The starting design is a 73-residue minibinder whose two helices lie against AcrR, a DNA-binding transcriptional repressor from Sphingomonas.

Target sequence: MRRDARERREALLEAAAACFEANGFGVPLEEIAARAGVGRGTLYRNFKDRLDLAFAIFERQIMRLEERFDPTLPIAELLPLMVREALPSWHLFTRLRLDMHLSGEALVTFTALGRRLEVMFAPAVAHAIAAGELRTDATPRHLLVAMRMMSGFLVDKQVTDAVEEDLADALDLLRRGLTPR

Starting binder sequence: NKEIEEKEDQIENYREQIEMYNEFEDFLARVAKTKLGKKFLKGFRKYARKRIKDDRSYIKTLEKEIKELEAES

A model of the two together, with the target as the first chain:
């Protein structure tokens, strides 16, 4: 029973991510439930509303990055990981910003997710600076901003172009700007 | 007032987002020396300007709402 409930929750998150990306934040919740192969009642037992669902998706993607993020790796290996792992979340984030503005409790939750990423980046930044791989004025915020801005722009640009070519160019620009001369 | 405080927090967060767009634009401008890099920068500037315009518009709405709430108290 508990394993089946976890599997249904995961199916809901996968379906929601796909629906939000394709149809925007206003997609009917019934469509999400149907795609996940569950009833609408099961959806509401797991999530209060579509915003709660969206933040569960963000949190899952942060957890996935945290599991794979080794702060002792060279920054040249970490930058691609950060940007590539962020892209699915940035499809959802872009739709969220276009369809409605964050406010109240939702804004608090979103801000906390950003701080969680900065905490994760901090030891990697310190390690990379000590190793001479990053400029001495680099900060965890710089990495957060780079990740958010690059991923958000690439997602917006993808409407007309393949993201893989743009991703390689974006990563090259990030390395040029963040490494010592 | 809790409602005013929440709106002030929202304004602060939108201003931080605007700073993120400006900060990254400045970063790209420093490193985009090639024709490809300059093309990337041009695209990002257009994207960022639209996002900043939206954020500024919402800030104005929130400032108006705060002023109205202050007049009611």
């Amino acid at each position: 029973m508990r394993r089946d409930a976890r599997e249904r929750r995961e199916a809901l998150l996968e379906a929601a991510a796909a629906c939000f990306e394709a149809n925007g934040f206003g997609v009917p919740l019934e469509e999400i439930a149907a795609r996940a192969g569950v009833g609408r009642g099961t959806l509401y037992r797991n999530f209060k509303d579509r915003l709660d669902l969206a933040f569960a998706i963000f949190e899952r993607q942060i957890m996935r990055l945290e599991e794979r993020f080794d702060p002792t790796l060279p920054i040249a290996e970490l930058l691609p990981l950060m940007v590539r792992e962020a892209l699915p979340s940035w499809h959802l984030f872009t739709r969220l910003r276009l369809d409605m503005h964050l406010s109240g409790e939702a804004l608090v939750t979103f801000t906390a997710l950003g701080r969680r990423l900065e905490v994760m980046f901090a030891p990697a930044v310190a390690h990379a600076i000590a190793a001479g791989e990053l400029r001495t004025d680099a900060t965890p915020r710089h990495l957060l901003v780079a990740m958010r801005m690059m991923s958000g722009f690439l997602v917006d640009k993808q409407v007309t172009d393949a993201v893989e070519e743009d991703l390689a160019d974006a990563l090259d620009l990030l390395r040029r700007g963040l490494t010592p001369r | 007032n809790k409602e005013i405080e929440e709106k002030e927090d929202q304004i602060e967060n939108y201003r931080e987002q605007i700073e993120m767009y400006n900060e990254f634009e400045d970063f790209l401008a420093r490193v985009a020396k090639t024709k490809l890099g300059k093309k990337f920068l041009k695209g990002f500037r257009k994207y960022a300007r639209k996002r900043i315009k939206d954020d500024r518009s919402y800030i104005k709405t929130l400032e108006k709402e705060i002023k109205e709430l202050e007049a009611e108290s």

Every target residue discussed here is numbered 90 or above, and lower numbers belong to the binder. The binder's Phe24, Phe27, Phe40 and Phe44 cover a hydrophobic surface that includes Met149, Met150, Phe153, Leu173 and Leu174, while the early part of its first helix runs past the target's His101–Gly104 loop and Leu107. All structures and binding changes described are computational predictions, not experimental observations. Each variant is built from and compared with the template, the best design so far.

Once G43L is made, the predicted interaction with the target is undermined. Gly43, in the second helix, only grazes the target's Phe153, and the leucine variant cannot be placed reliably. There may be too little room here for a large side chain.

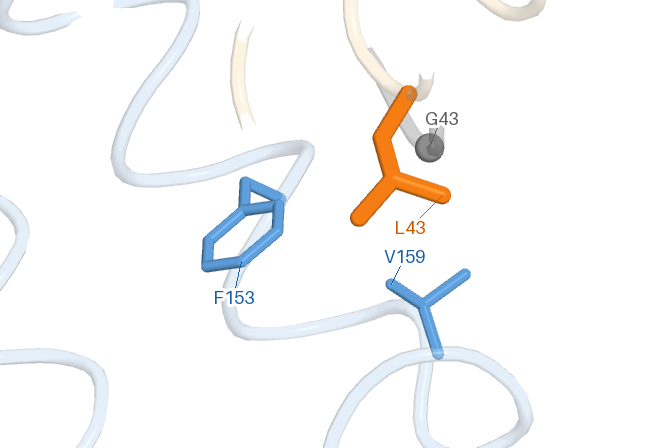
G43L near target Phe153 and Val159, with the old residue in gray, the new one in orange and the target's residues in blue. In every panel, a dashed line is a polar contact in that particular model; the text goes by what most predictions agree on, which may be fewer bonds.

If N13F is made, the binder is expected to bind far better. Asn13, in the first helix, meets only the target's Leu107, whereas phenylalanine also reaches Phe93, Leu102 and Phe110. The ring probably buries a nonpolar patch that the short, polar amide leaves open. This variant becomes the template.

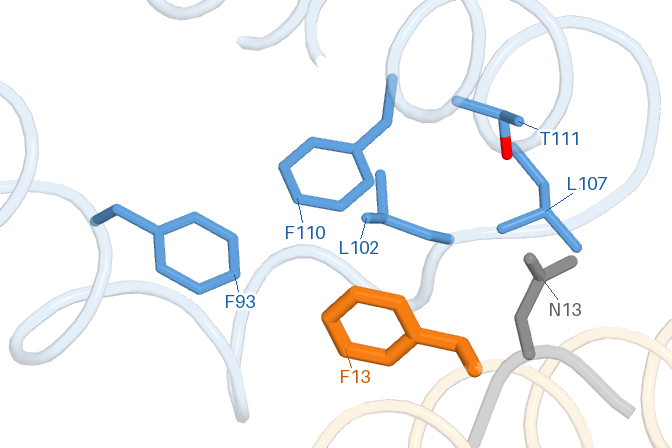
N13F among target Phe93, Leu102, Leu107 and Phe110.

The variant combining F13I and Y47F is predicted to bind far less strongly than the template. It gives up the new ring and removes the hydroxyl from Tyr47, which lies against the target's Gly152, Phe153 and Asp156. No dependable structure emerges, and this variant alone cannot apportion the loss.

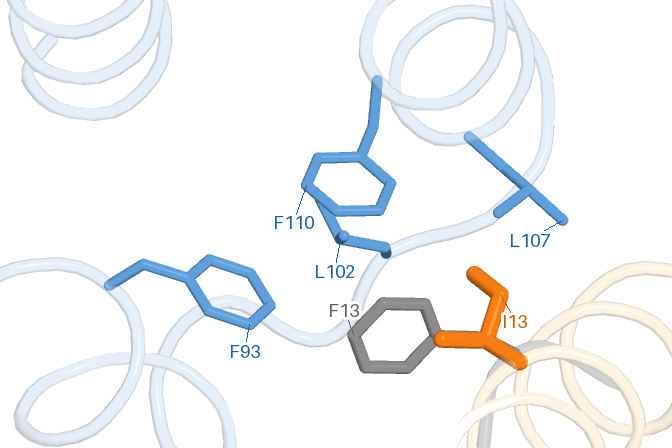
F13I, laid onto the template's pose, near target Phe93, Leu102, Leu107 and Phe110.

Once Y14V and F27W are made, the modelled interaction is greatly weakened. Valine loses the contact that Tyr14 makes with target Leu98 in the template. Trp27 gains a hydrogen bond to the backbone of Gly177 but no longer touches Leu178. Lost nonpolar packing at either site could be responsible.

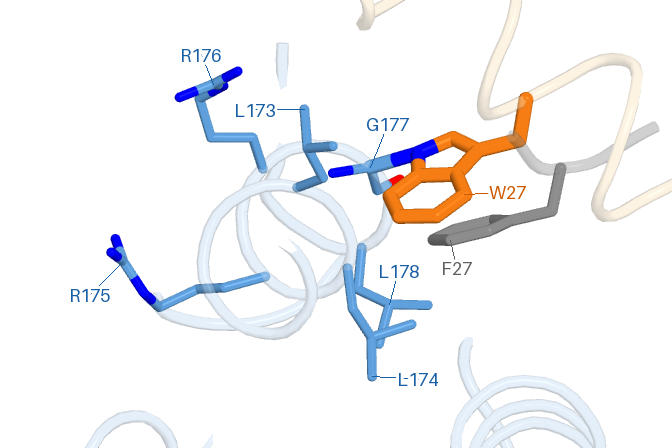
F27W beside target Leu174, Gly177 and Leu178.

If E6L, D9E and G43A are made together, the binder is predicted to bind worse. Glu6 and Asp9 both rest on the target's Ser103, and Asp9 hydrogen-bonds to the backbone of Gly104. Their replacements keep none of these contacts, while Ala43 presses on Phe153. The effects at the two sites cannot be separated.

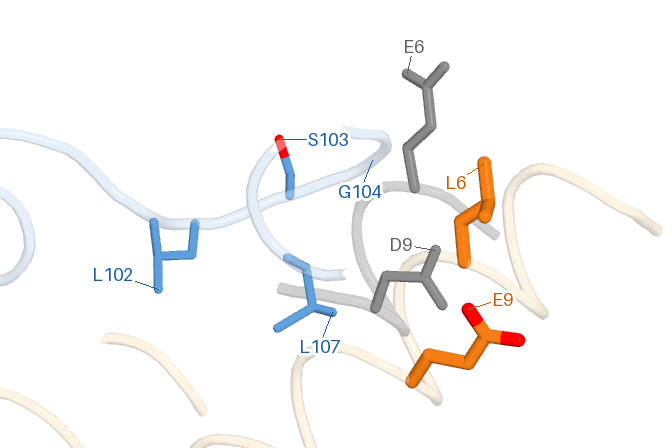
D9E and E6L near target Ser103, Gly104 and Leu107.

For E23I, computed binding is about as strong as the template's. Isoleucine forfeits a salt bridge to the target's Arg141 and a contact with Val145. The binder's Glu16, on the same helix, pairs with Arg141 instead, which may compensate. The template keeps Glu23.

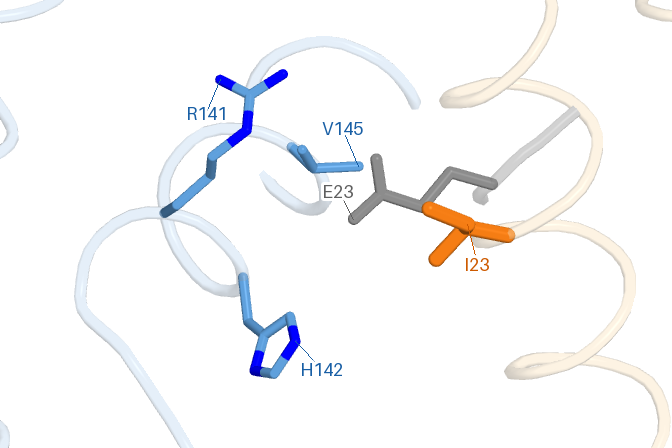
E23I near target Arg141, His142 and Val145.

Once F44R and D55E are made in the second helix, the predicted interaction is severely undermined. In the template, Phe44 lies on the target's Met149 and Phe153, and Asp55 pairs with Arg97. The variant has no reliable bound arrangement. Forcing a charge onto a nonpolar surface is a plausible cause, though the longer acid may contribute.

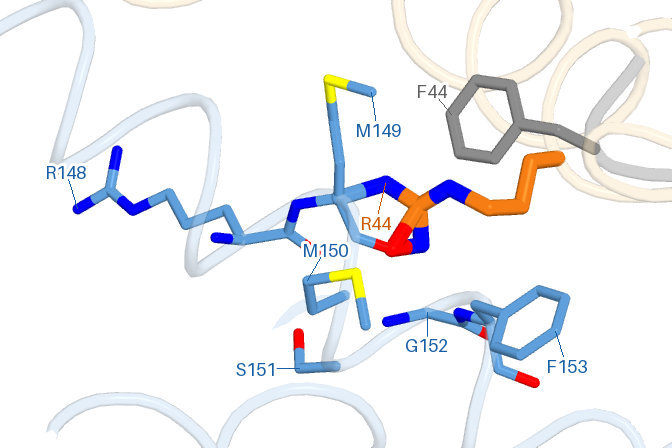
F44R beside target Met149 and Phe153.

If E6K, D9K and Y14H are made, the binder is expected to bind far worse. The lysines lose the acids' contacts with target Ser103 and Gly104, and His14 touches His101 where tyrosine touched Leu98. The charge reversals, the smaller ring or both may be at fault.

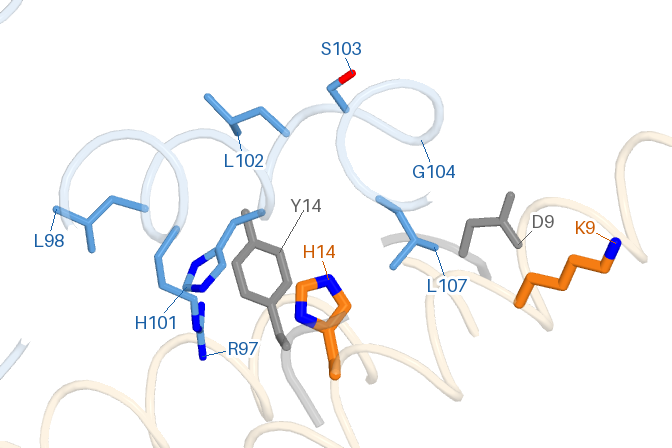
D9K and Y14H near target Leu98, His101, Ser103 and Gly104.

The F24L variant is predicted to bind much less strongly than the template. Phe24 sits centrally, among the target's Val145, Ala146, Met149, Met150 and Leu174, and with leucine there the binder's placement becomes uncertain. Hydrophobicity alone seems insufficient, and the site probably needs the ring's size and flat shape.

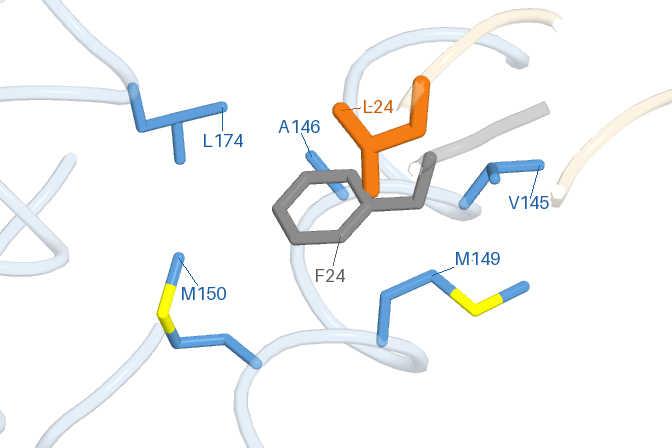
F24L among target Val145, Ala146, Met149, Met150 and Leu174.

Once D9V is made, the modelled interaction is roughly preserved, and the template stands. Valine loses the hydrogen bond to target Gly104, but the binder's Gln10 and Tyr14 form new ones to the backbone of Leu102. This loop apparently accepts alternative partners, so losing Asp9's contacts is unlikely by itself to explain the earlier declines.

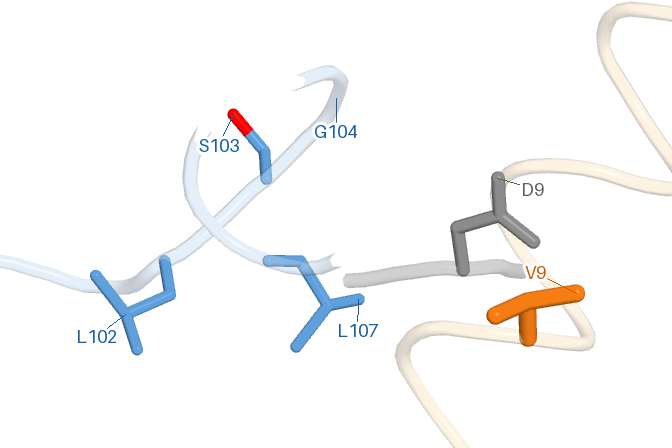
D9V near target Leu102, Ser103, Gly104 and Leu107.

If R30E is made, the binder is expected to bind about equally well. Arg30, late in the first helix, sits near the target's Arg135, and glutamate turns that like-charge pairing into a salt bridge. Such pairs often yield little where water competes for the charges, which may apply here. Arg30 is retained.

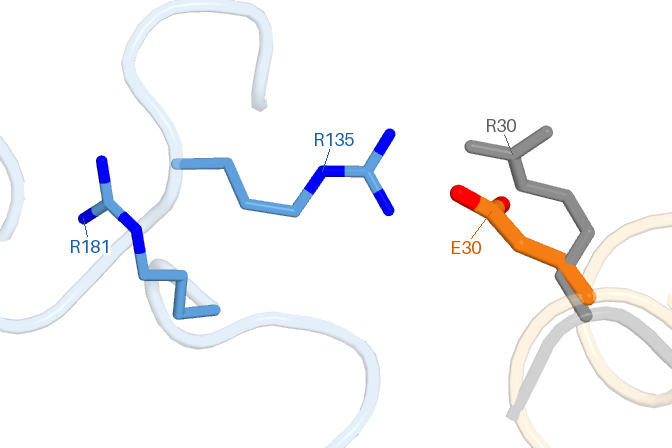
R30E near target Arg135 and Arg181.

For Q10S, predicted binding is again close to that of the template, which is kept. Serine trades contact with the target's His101 for a hydrogen bond to the Leu102 backbone, and neighboring loop contacts rearrange. The gains and losses appear to cancel.

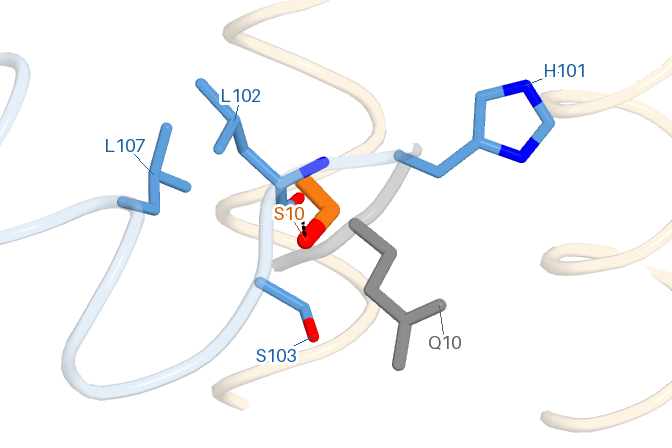
Q10S beside target His101, Leu102 and Ser103.

Once F13I is made alone, the computed interaction is weakened. Isoleucine keeps the target's Leu107 but misses Phe93, Leu102 and Phe110, suggesting that the ring's reach matters. The decline is smaller than with F13I and Y47F together, so the Tyr47 hydroxyl probably contributes too.

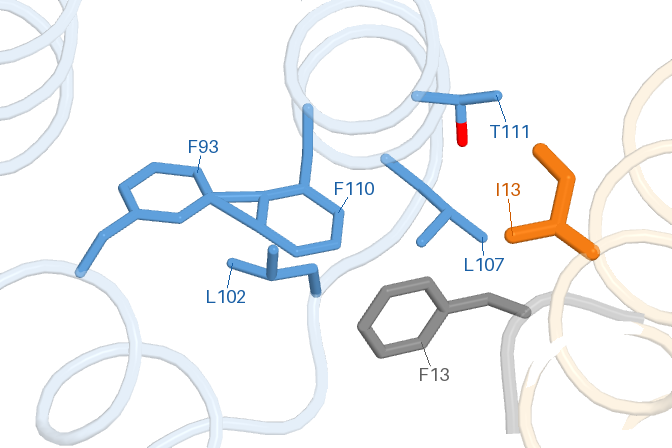
F13I among target Phe93, Leu102, Leu107 and Phe110.

If K33D, L36K and D55Y are made, the binder is predicted to bind better. In the binder's connecting loop, Asp33 brushes target Arg176, where lysine had no lasting contact. Lys36 exchanges packing against Asp169 for a salt bridge to Glu165, and Tyr55 gives up the Arg97 salt bridge to lie against Asp99. Better charge matching at 33 and 36 may help, but no substitution is isolated. All three enter the template.

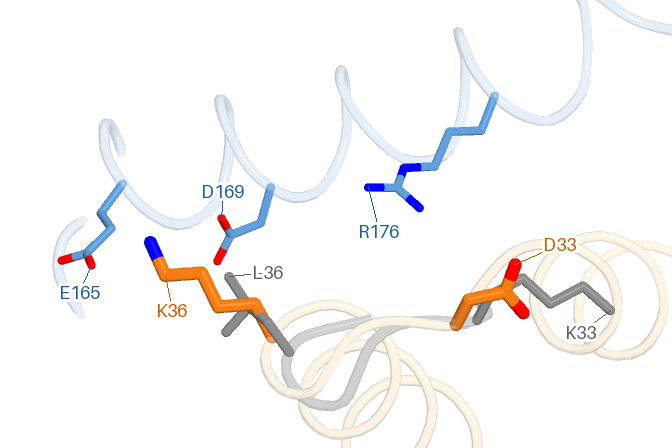
L36K and K33D near target Glu165, Asp169 and Arg176.

The variant carrying M20E and F44Y is computed to bind less strongly than this new template. Glu20 forms a salt bridge with the target's Arg148, yet both substituted positions lose contact with Met149. The added polar groups seem a poor exchange for covering that methionine.

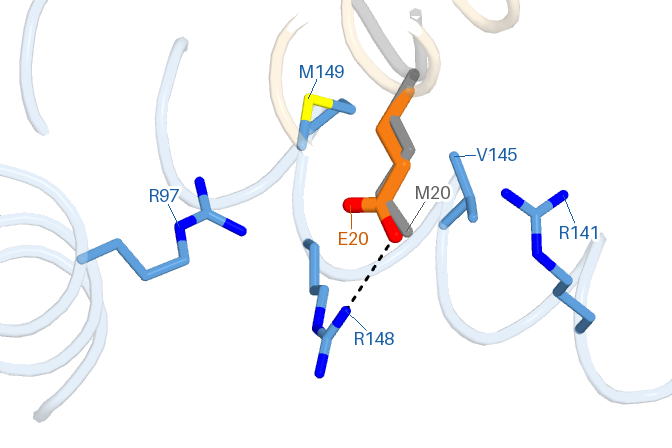
M20E near target Val145, Arg148 and Met149.

Once R15E and D54E are made, the predicted interaction is essentially unchanged. Position 15 has no persistent target contact with either side chain. Glu54 reaches the target's Arg97, which the shorter aspartate does not in the template, but the binder's Lys50 loses its salt bridge to Asp156. The variant is not carried forward.

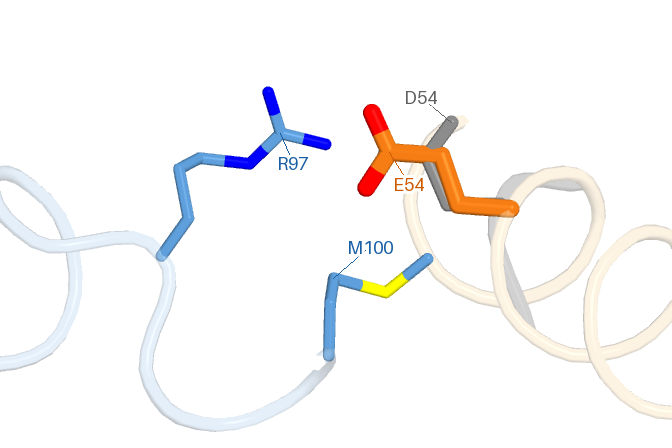
D54E near target Arg97 and Met100.

If R15E and Q17W are made, the binder is expected to bind better. Gln17 only skims the target's Arg148, whereas tryptophan lies against Trp90, Phe93, Phe110, Arg148 and Met149, linking the patch around binder Phe13 to the central hydrophobic surface. Glu15 still makes no stable contact and also appears in the preceding neutral variant, so tryptophan is the likelier cause, although it is not tested alone. Both are kept.

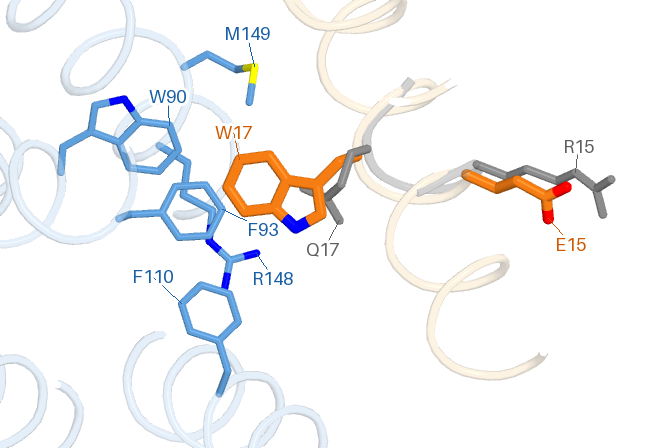
Q17W and R15E, with target Trp90, Phe93, Phe110, Arg148 and Met149.

This variant is the best overall. It carries N13F, R15E, Q17W, K33D, L36K and D55Y, has a confidently modelled interface, and is predicted to bind far better than the starting design.

Final binder sequence: NKEIEEKEDQIEFYEEWIEMYNEFEDFLARVADTKKGKKFLKGFRKYARKRIKDYRSYIKTLEKEIKELEAES

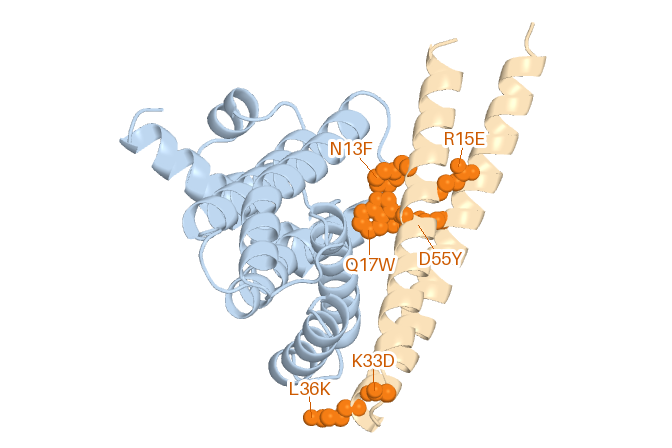
The final complex, with the target in pale blue, the binder in pale orange and side chains that differ from the start as orange spheres.

Against this target, the predictions favor a broad aromatic face. On the binder's first helix, Phe13 and Trp17 cover the region around target Phe93, Leu107 and Phe110, and Phe24 fills the site by Met149 and Met150. Smaller aliphatic side chains are poor substitutes at 13 and 24. Met20, Phe27, Phe40, Phe44 and Tyr47 extend this face, and Tyr14 seems worth keeping, although the evidence for these comes only from contacts or combined substitutions.

At the edges, the predictions tolerate the single substitutions at 9, 10, 23 and 30 and favor Asp33, Lys36 and Tyr55 as a set, while an added salt bridge is no assurance of a gain. They argue against bulk at 43 and, less certainly, against lysines at 6 and 9 or added polarity at 20 and 44, where the binder covers the target's Met149.